The target is acylphosphatase from Candidatus Kaiserbacteria.

Target sequence: MLTELHAVISGKVQGVGYRDFVRANAEELGLKGWVKNKSDDTVEILAQGYPEKLRAFSELLQEGSVLAKVSGVATEFRTPKILYDDFSVKA

Starting nanobody, numbered sequentially rather than by an antibody scheme: QVQLQESGGGLVQAGGSLRLSCAASGGIIIVTPMAWFRQAPGKAREFAAGINASGSYIDYEDSVKGRFTISRDNAKNTMYLQMNSLKPEDTAVYYCAADIYVWNDSSGRWVLRNYWGKGTQVTVSS

All structures and effects on binding described here are computed predictions, not laboratory measurements.

The first design mutates binder asparagine 114 to aspartate, at a CDR3 position that hydrogen bonds to the backbone of target Gly64. It ranks far lower than the starting nanobody, which remains the baseline. No reliable binding pose emerges, probably because aspartate cannot replace the amide as a hydrogen bond donor.

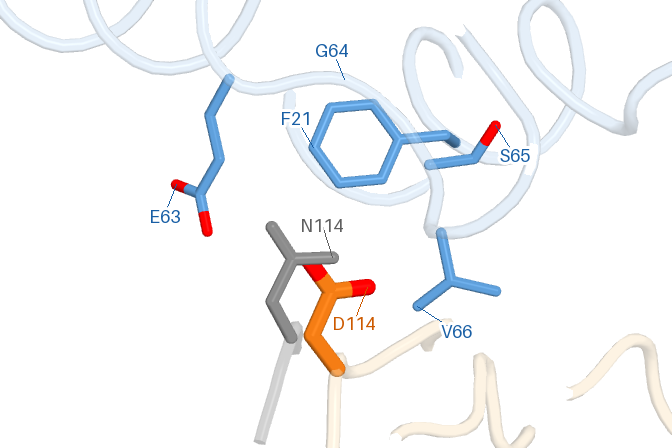
Asparagine 114 (gray) to aspartate (orange), with target Phe21 and Glu63 through Val66 in blue. Throughout, dashed lines are the polar contacts of just the one model drawn; the description keeps to bonds found in a majority of the models.

Mutating aspartate 99 to isoleucine alters a CDR3 residue that lies against target Ser65 and Val66 and hydrogen bonds to the Val66 backbone. This is predicted to impair binding severely. The binder's placement becomes uncertain, suggesting that the target backbone needs a polar partner here.

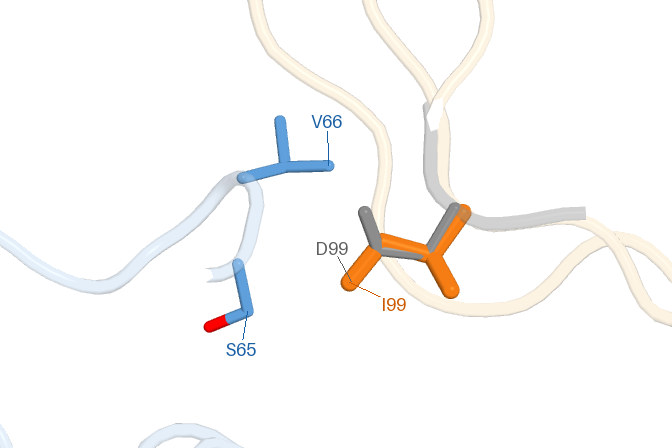
Aspartate 99 to isoleucine, with target Ser65 and Val66.

In CDR3, valine 111 to serine replaces a side chain resting against target Glu28. The design comes out ahead in the prediction and becomes the baseline. Ser111 hydrogen bonds to Glu28, binder Arg113 and the Leu112 backbone gain hydrogen bonds to target Asn25, and binder Asn114 meets target Val66. A hydroxyl likely suits the carboxylate better than a hydrocarbon does.

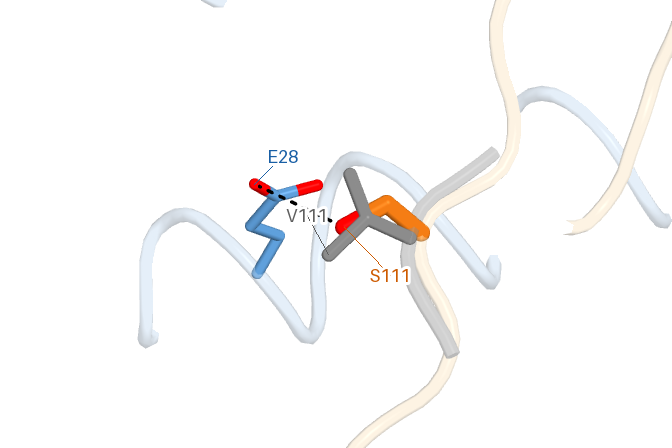
Valine 111 to serine, with target Glu28.

Aspartate 59 to glycine changes a CDR2 residue that forms salt bridges with target Lys12 and Lys69. The result is a much poorer predicted binder. Gly59 makes no lasting contact, and binder Phe47 and Tyr57 leave target Lys69 and Val16, respectively. The charge pairing appears to anchor this side of the interface.

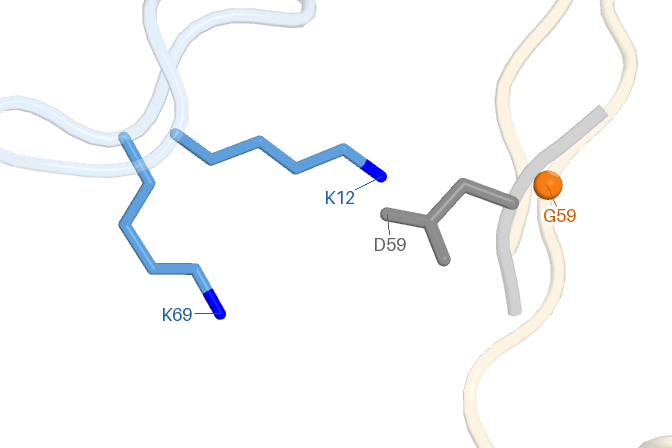
Aspartate 59 to glycine, with target Lys12 and Lys69.

The next mutation, arginine 113 to valine, involves a CDR3 residue with a hydrogen bond to target Asn25 and a salt bridge to target Glu28. It is predicted to be strongly deleterious. The complex has no dependable pose, plausibly because a short, nonpolar side chain can supply neither interaction.

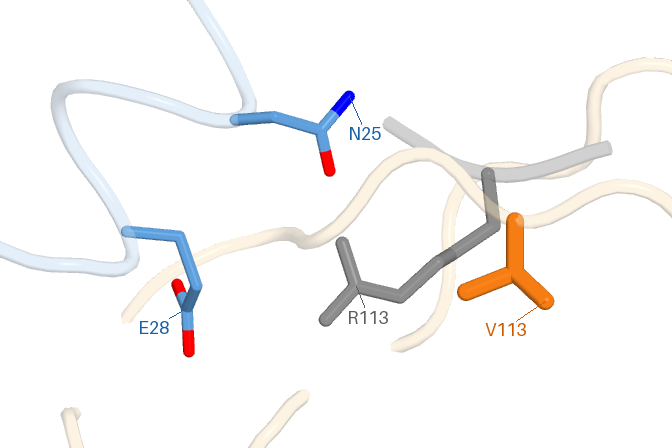
Arginine 113 to valine, with target Asn25 and Glu28.

Alanine 98 to tyrosine enlarges a CDR3 residue that only grazes target Val66. The design falls far behind in the prediction. Tyr98 is just as marginal a contact, while binder Pro33 loses its packing against Val66, so the ring may displace neighboring binder residues.

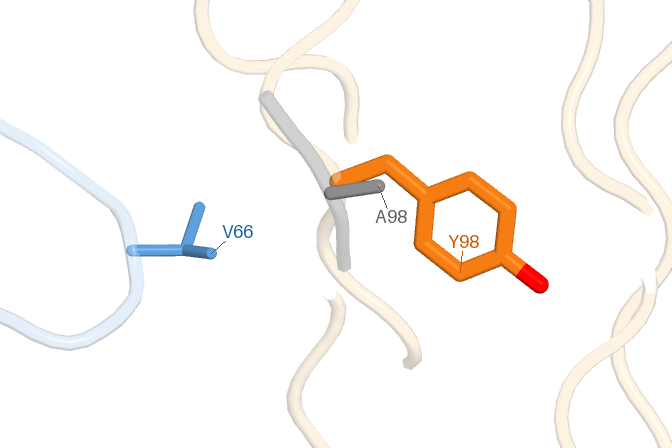
Alanine 98 to tyrosine, with target Val66.

Aspartate 99 to glutamate lengthens the binder side chain that meets target Ser65 and Val66. This design ranks far lower. Glu99 keeps those contacts, including the backbone hydrogen bond, and binder Asn114 gains a bond to target Glu63. However, hydrogen bonds from binder Tyr101 to target Arg23 and from the binder Leu112 backbone to target Asn25 disappear. The extra methylene may push CDR3 out of position.

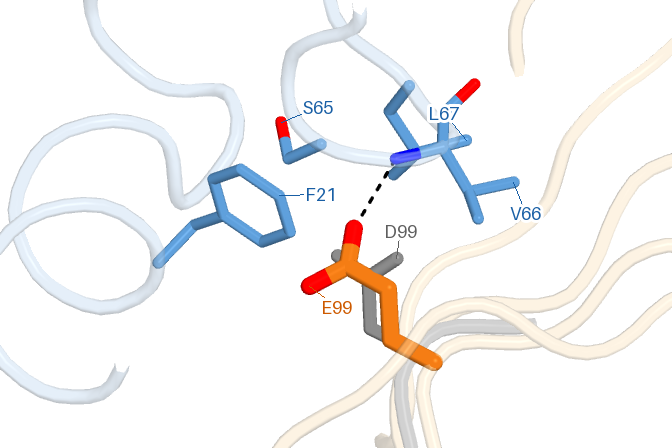
Aspartate 99 to glutamate, with target Phe21 and Ser65 through Leu67.

Alanine 98 to valine revisits the binder position at the fringe of target Val66. Predicted binding is greatly impaired. No pose is found with confidence, and together with the tyrosine result, this suggests room for little more than a methyl group.

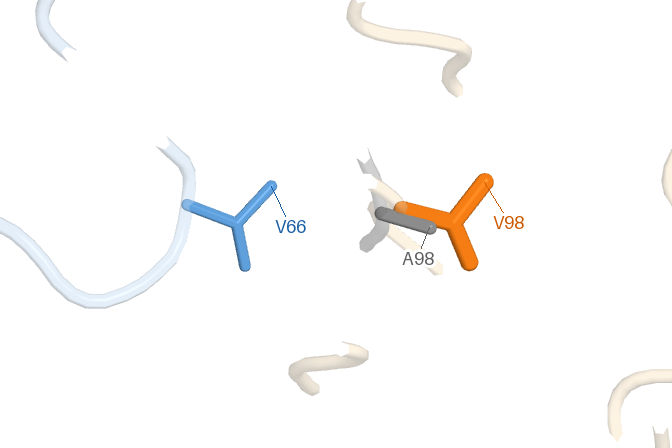
Alanine 98 to valine, with target Val66.

In CDR2, isoleucine 51 to glutamate changes a residue that brushes target Leu67. It gives a poorer predicted binder. Glu51 has the same faint contact, so the interface offers no explanation; a charge may disturb the nanobody's own packing.

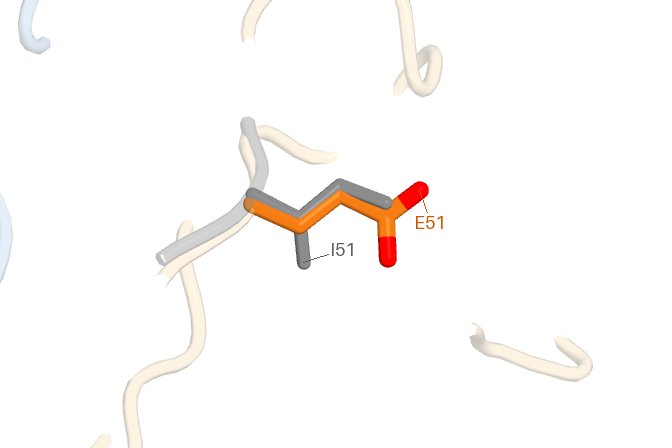
Isoleucine 51 to glutamate, with no target residue close enough to show.

Arginine 113 to asparagine puts an amide at the binder position that engages target Asn25 and Glu28. The design ranks lower. Asn113 holds no stable contact, and the binder Leu112 backbone loses its bond to Asn25. Polarity alone seems insufficient without arginine's reach and charge.

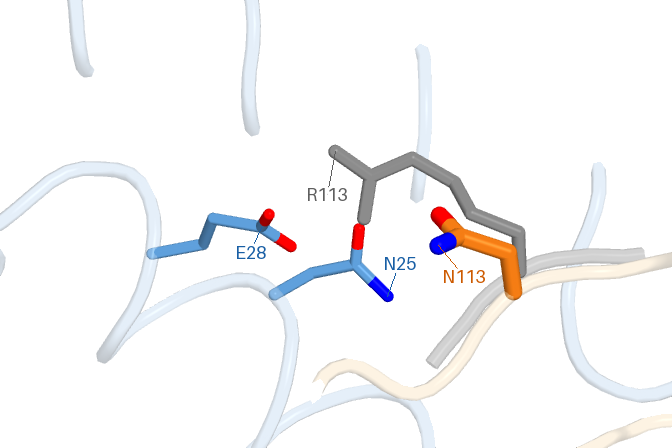
Arginine 113 to asparagine, with target Asn25 and Glu28.

Proline 33 to leucine alters a CDR1 residue lying against target Val66 and Leu67. The mutation is predicted to be neutral and is not kept. Leu33 touches the same pair, apparently exchanging one nonpolar contact for an equivalent one.

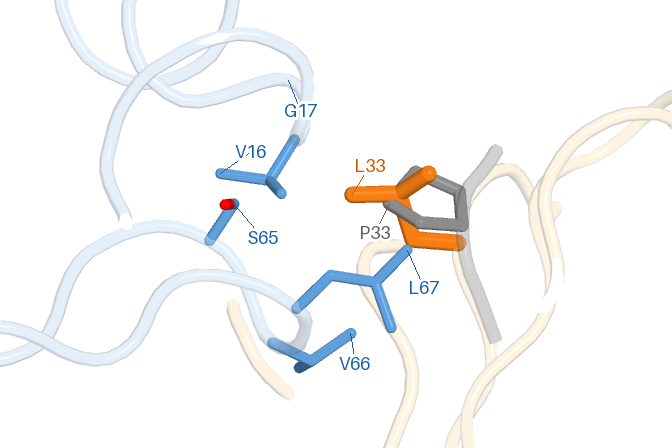
Proline 33 to leucine, with target residues including Val66 and Leu67.

Tyrosine 101 to asparagine replaces the CDR3 residue that hydrogen bonds to target Arg23. It comes out behind in the prediction. Asn101 has no persistent target contact and is probably too short to reach the arginine.

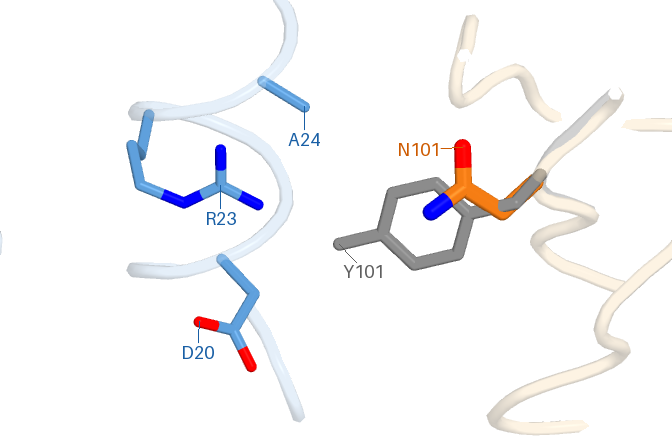
Tyrosine 101 to asparagine, with target Asp20, Arg23 and Ala24.

Aspartate 99 to threonine again changes the binder's contact with target Ser65 and Val66. It is predicted to improve binding and joins Ser111 in the baseline. Thr99 retains the Ser65 contact and the Val66 backbone hydrogen bond, though not the packing against Val66. Binder Phe47 reaches target Leu67 and binder Asn114 bonds to target Glu63, while binder Tyr57 leaves target Val16. Given the isoleucine and glutamate results, the site seems to favor a side chain that is both short and polar.

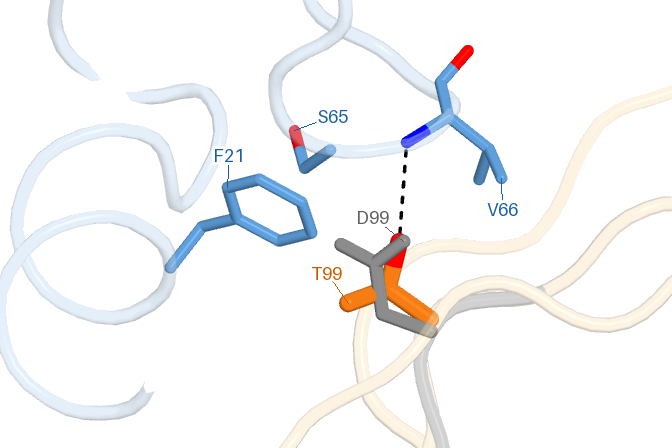
Aspartate 99 to threonine, with target Phe21, Ser65 and Val66.

Tryptophan 103 to tyrosine swaps aromatic rings at a CDR3 position without consistent target contact. The design ranks about level, and the baseline stands. Tyr103 also stays clear of the target, which likely explains the indifference.

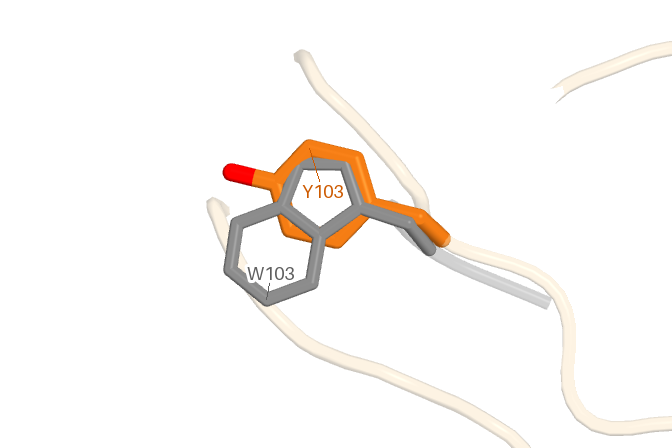
Tryptophan 103 to tyrosine, with no target residue within drawing range.

Aspartate 105 to proline affects another CDR3 residue that does not steadily engage the target. Predicted binding is essentially unchanged, and the mutation is dropped. Pro105 gains no contact, and this stretch appears to tolerate a stiffer backbone.

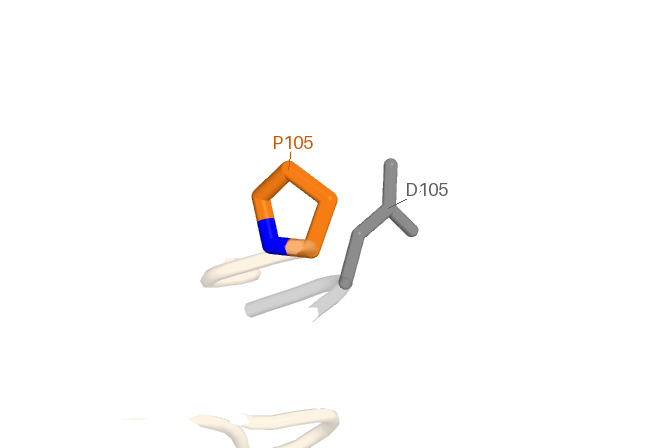
Aspartate 105 to proline, with no target residue near enough to appear.

Alanine 97 to leucine enlarges a CDR3 residue that sits against target Val66. The mutation is predicted to be highly deleterious. Leu97 still meets Val66, but binder Phe47, Thr99 and Asn114 lose their packing with target Leu67, Ser65 and Val66, respectively. New contacts link binder Tyr57 to target Lys12 and binder Thr99 to target Phe21. The added bulk probably unseats the target loop.

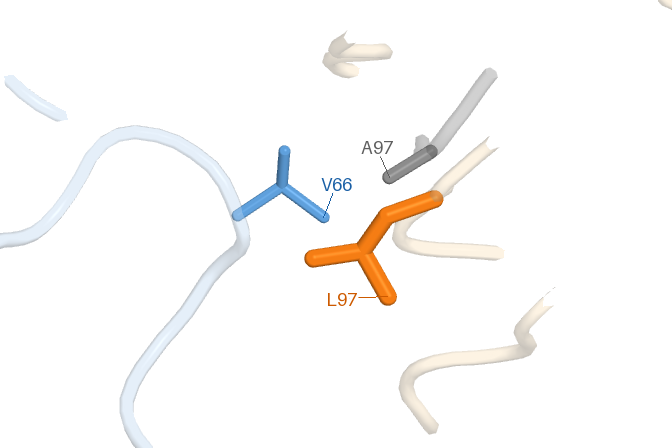
Alanine 97 to leucine, with target Val66.

Proline 33 to glycine removes the CDR1 ring that contacts target Val66 and Leu67. This is a better predicted binder and becomes the baseline. Gly33 only skims the pair, binder Phe47 and Tyr57 leave Leu67, and Tyr57 regains target Val16. These contacts do not clearly explain the gain, although extra room or backbone freedom, beyond what proline or leucine allows, may help the target loop settle.

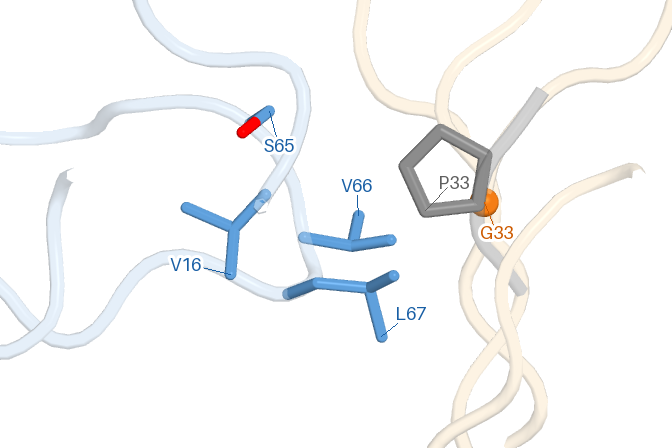
Proline 33 to glycine, with target Val16 and Ser65 through Leu67.

Tyrosine 101 to threonine keeps a hydroxyl at the binder position bonded to target Arg23. It is predicted to impair binding. Thr101 makes no sustained contact, although binder Tyr57 returns to target Leu67. As with asparagine, insufficient reach is the likely cause.

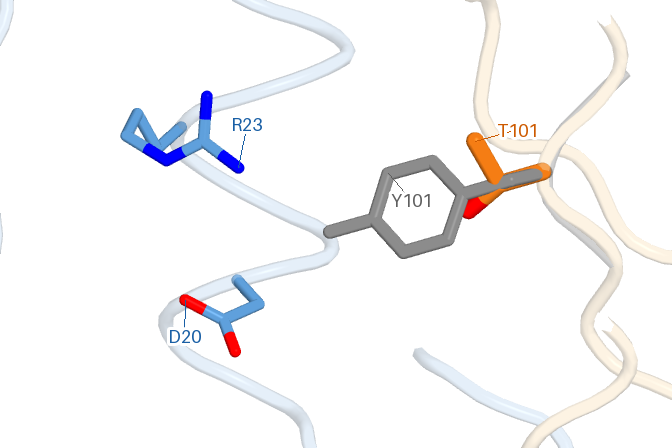
Tyrosine 101 to threonine, with target Asp20 and Arg23.

Tyrosine 57 to serine shortens a CDR2 residue that rests on target Val16. The design ranks about the same and is not adopted. Ser57 has no regular target contact, suggesting that the ring's packing contributes little.

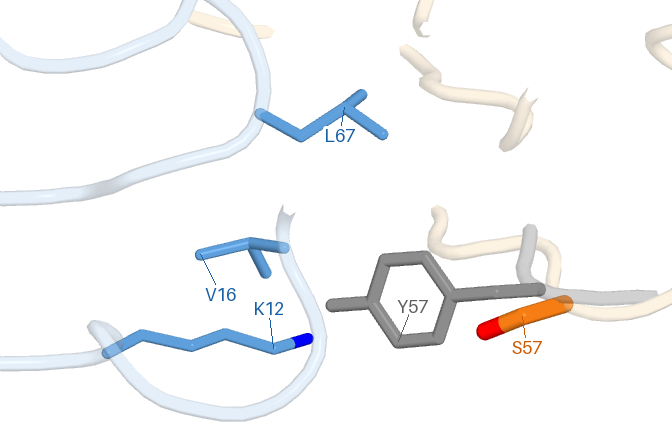
Tyrosine 57 to serine, with target Lys12, Val16 and Leu67.

The best design combines valine 111 to serine, aspartate 99 to threonine and proline 33 to glycine. It ranks far higher than the starting nanobody, and its interface is predicted with confidence.

Final sequence: QVQLQESGGGLVQAGGSLRLSCAASGGIIIVTGMAWFRQAPGKAREFAAGINASGSYIDYEDSVKGRFTISRDNAKNTMYLQMNSLKPEDTAVYYCAATIYVWNDSSGRWSLRNYWGKGTQVTVSS

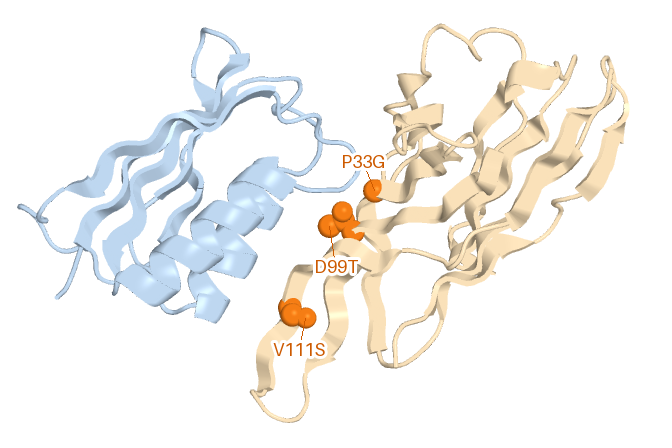
The final complex, with the target in pale blue, the binder in pale orange and mutated side chains as orange spheres.

The predictions favor a binder that meets the target's Gly64 to Leu67 loop with small residues and backbone-directed hydrogen bonds. Binder position 99 does best with a short polar side chain, threonine among those tried, for the target Val66 backbone. Binder Asn114 supplies an amide for target Glu63 and Gly64. Alanine is favored at binder positions 97 and 98, and glycine at 33.

Around that loop, the predictions favor complementary charge and sufficient reach: binder Asp59 for target Lys12 and Lys69, binder Arg113 for target Glu28, and binder Tyr101 for target Arg23. Binder Leu112 covers target Asp20, Phe21 and Ala24, and binder Phe47 lies against target Lys69, though neither is varied here. Serine is preferred to valine at binder position 111, although its bond to Glu28 is not among the final contacts. The binder changes to avoid, according to the predictions, are added bulk at 97 or 98, a longer or nonpolar residue at 99, negative charge at 51 or 114, and shortening at 59, 101 or 113.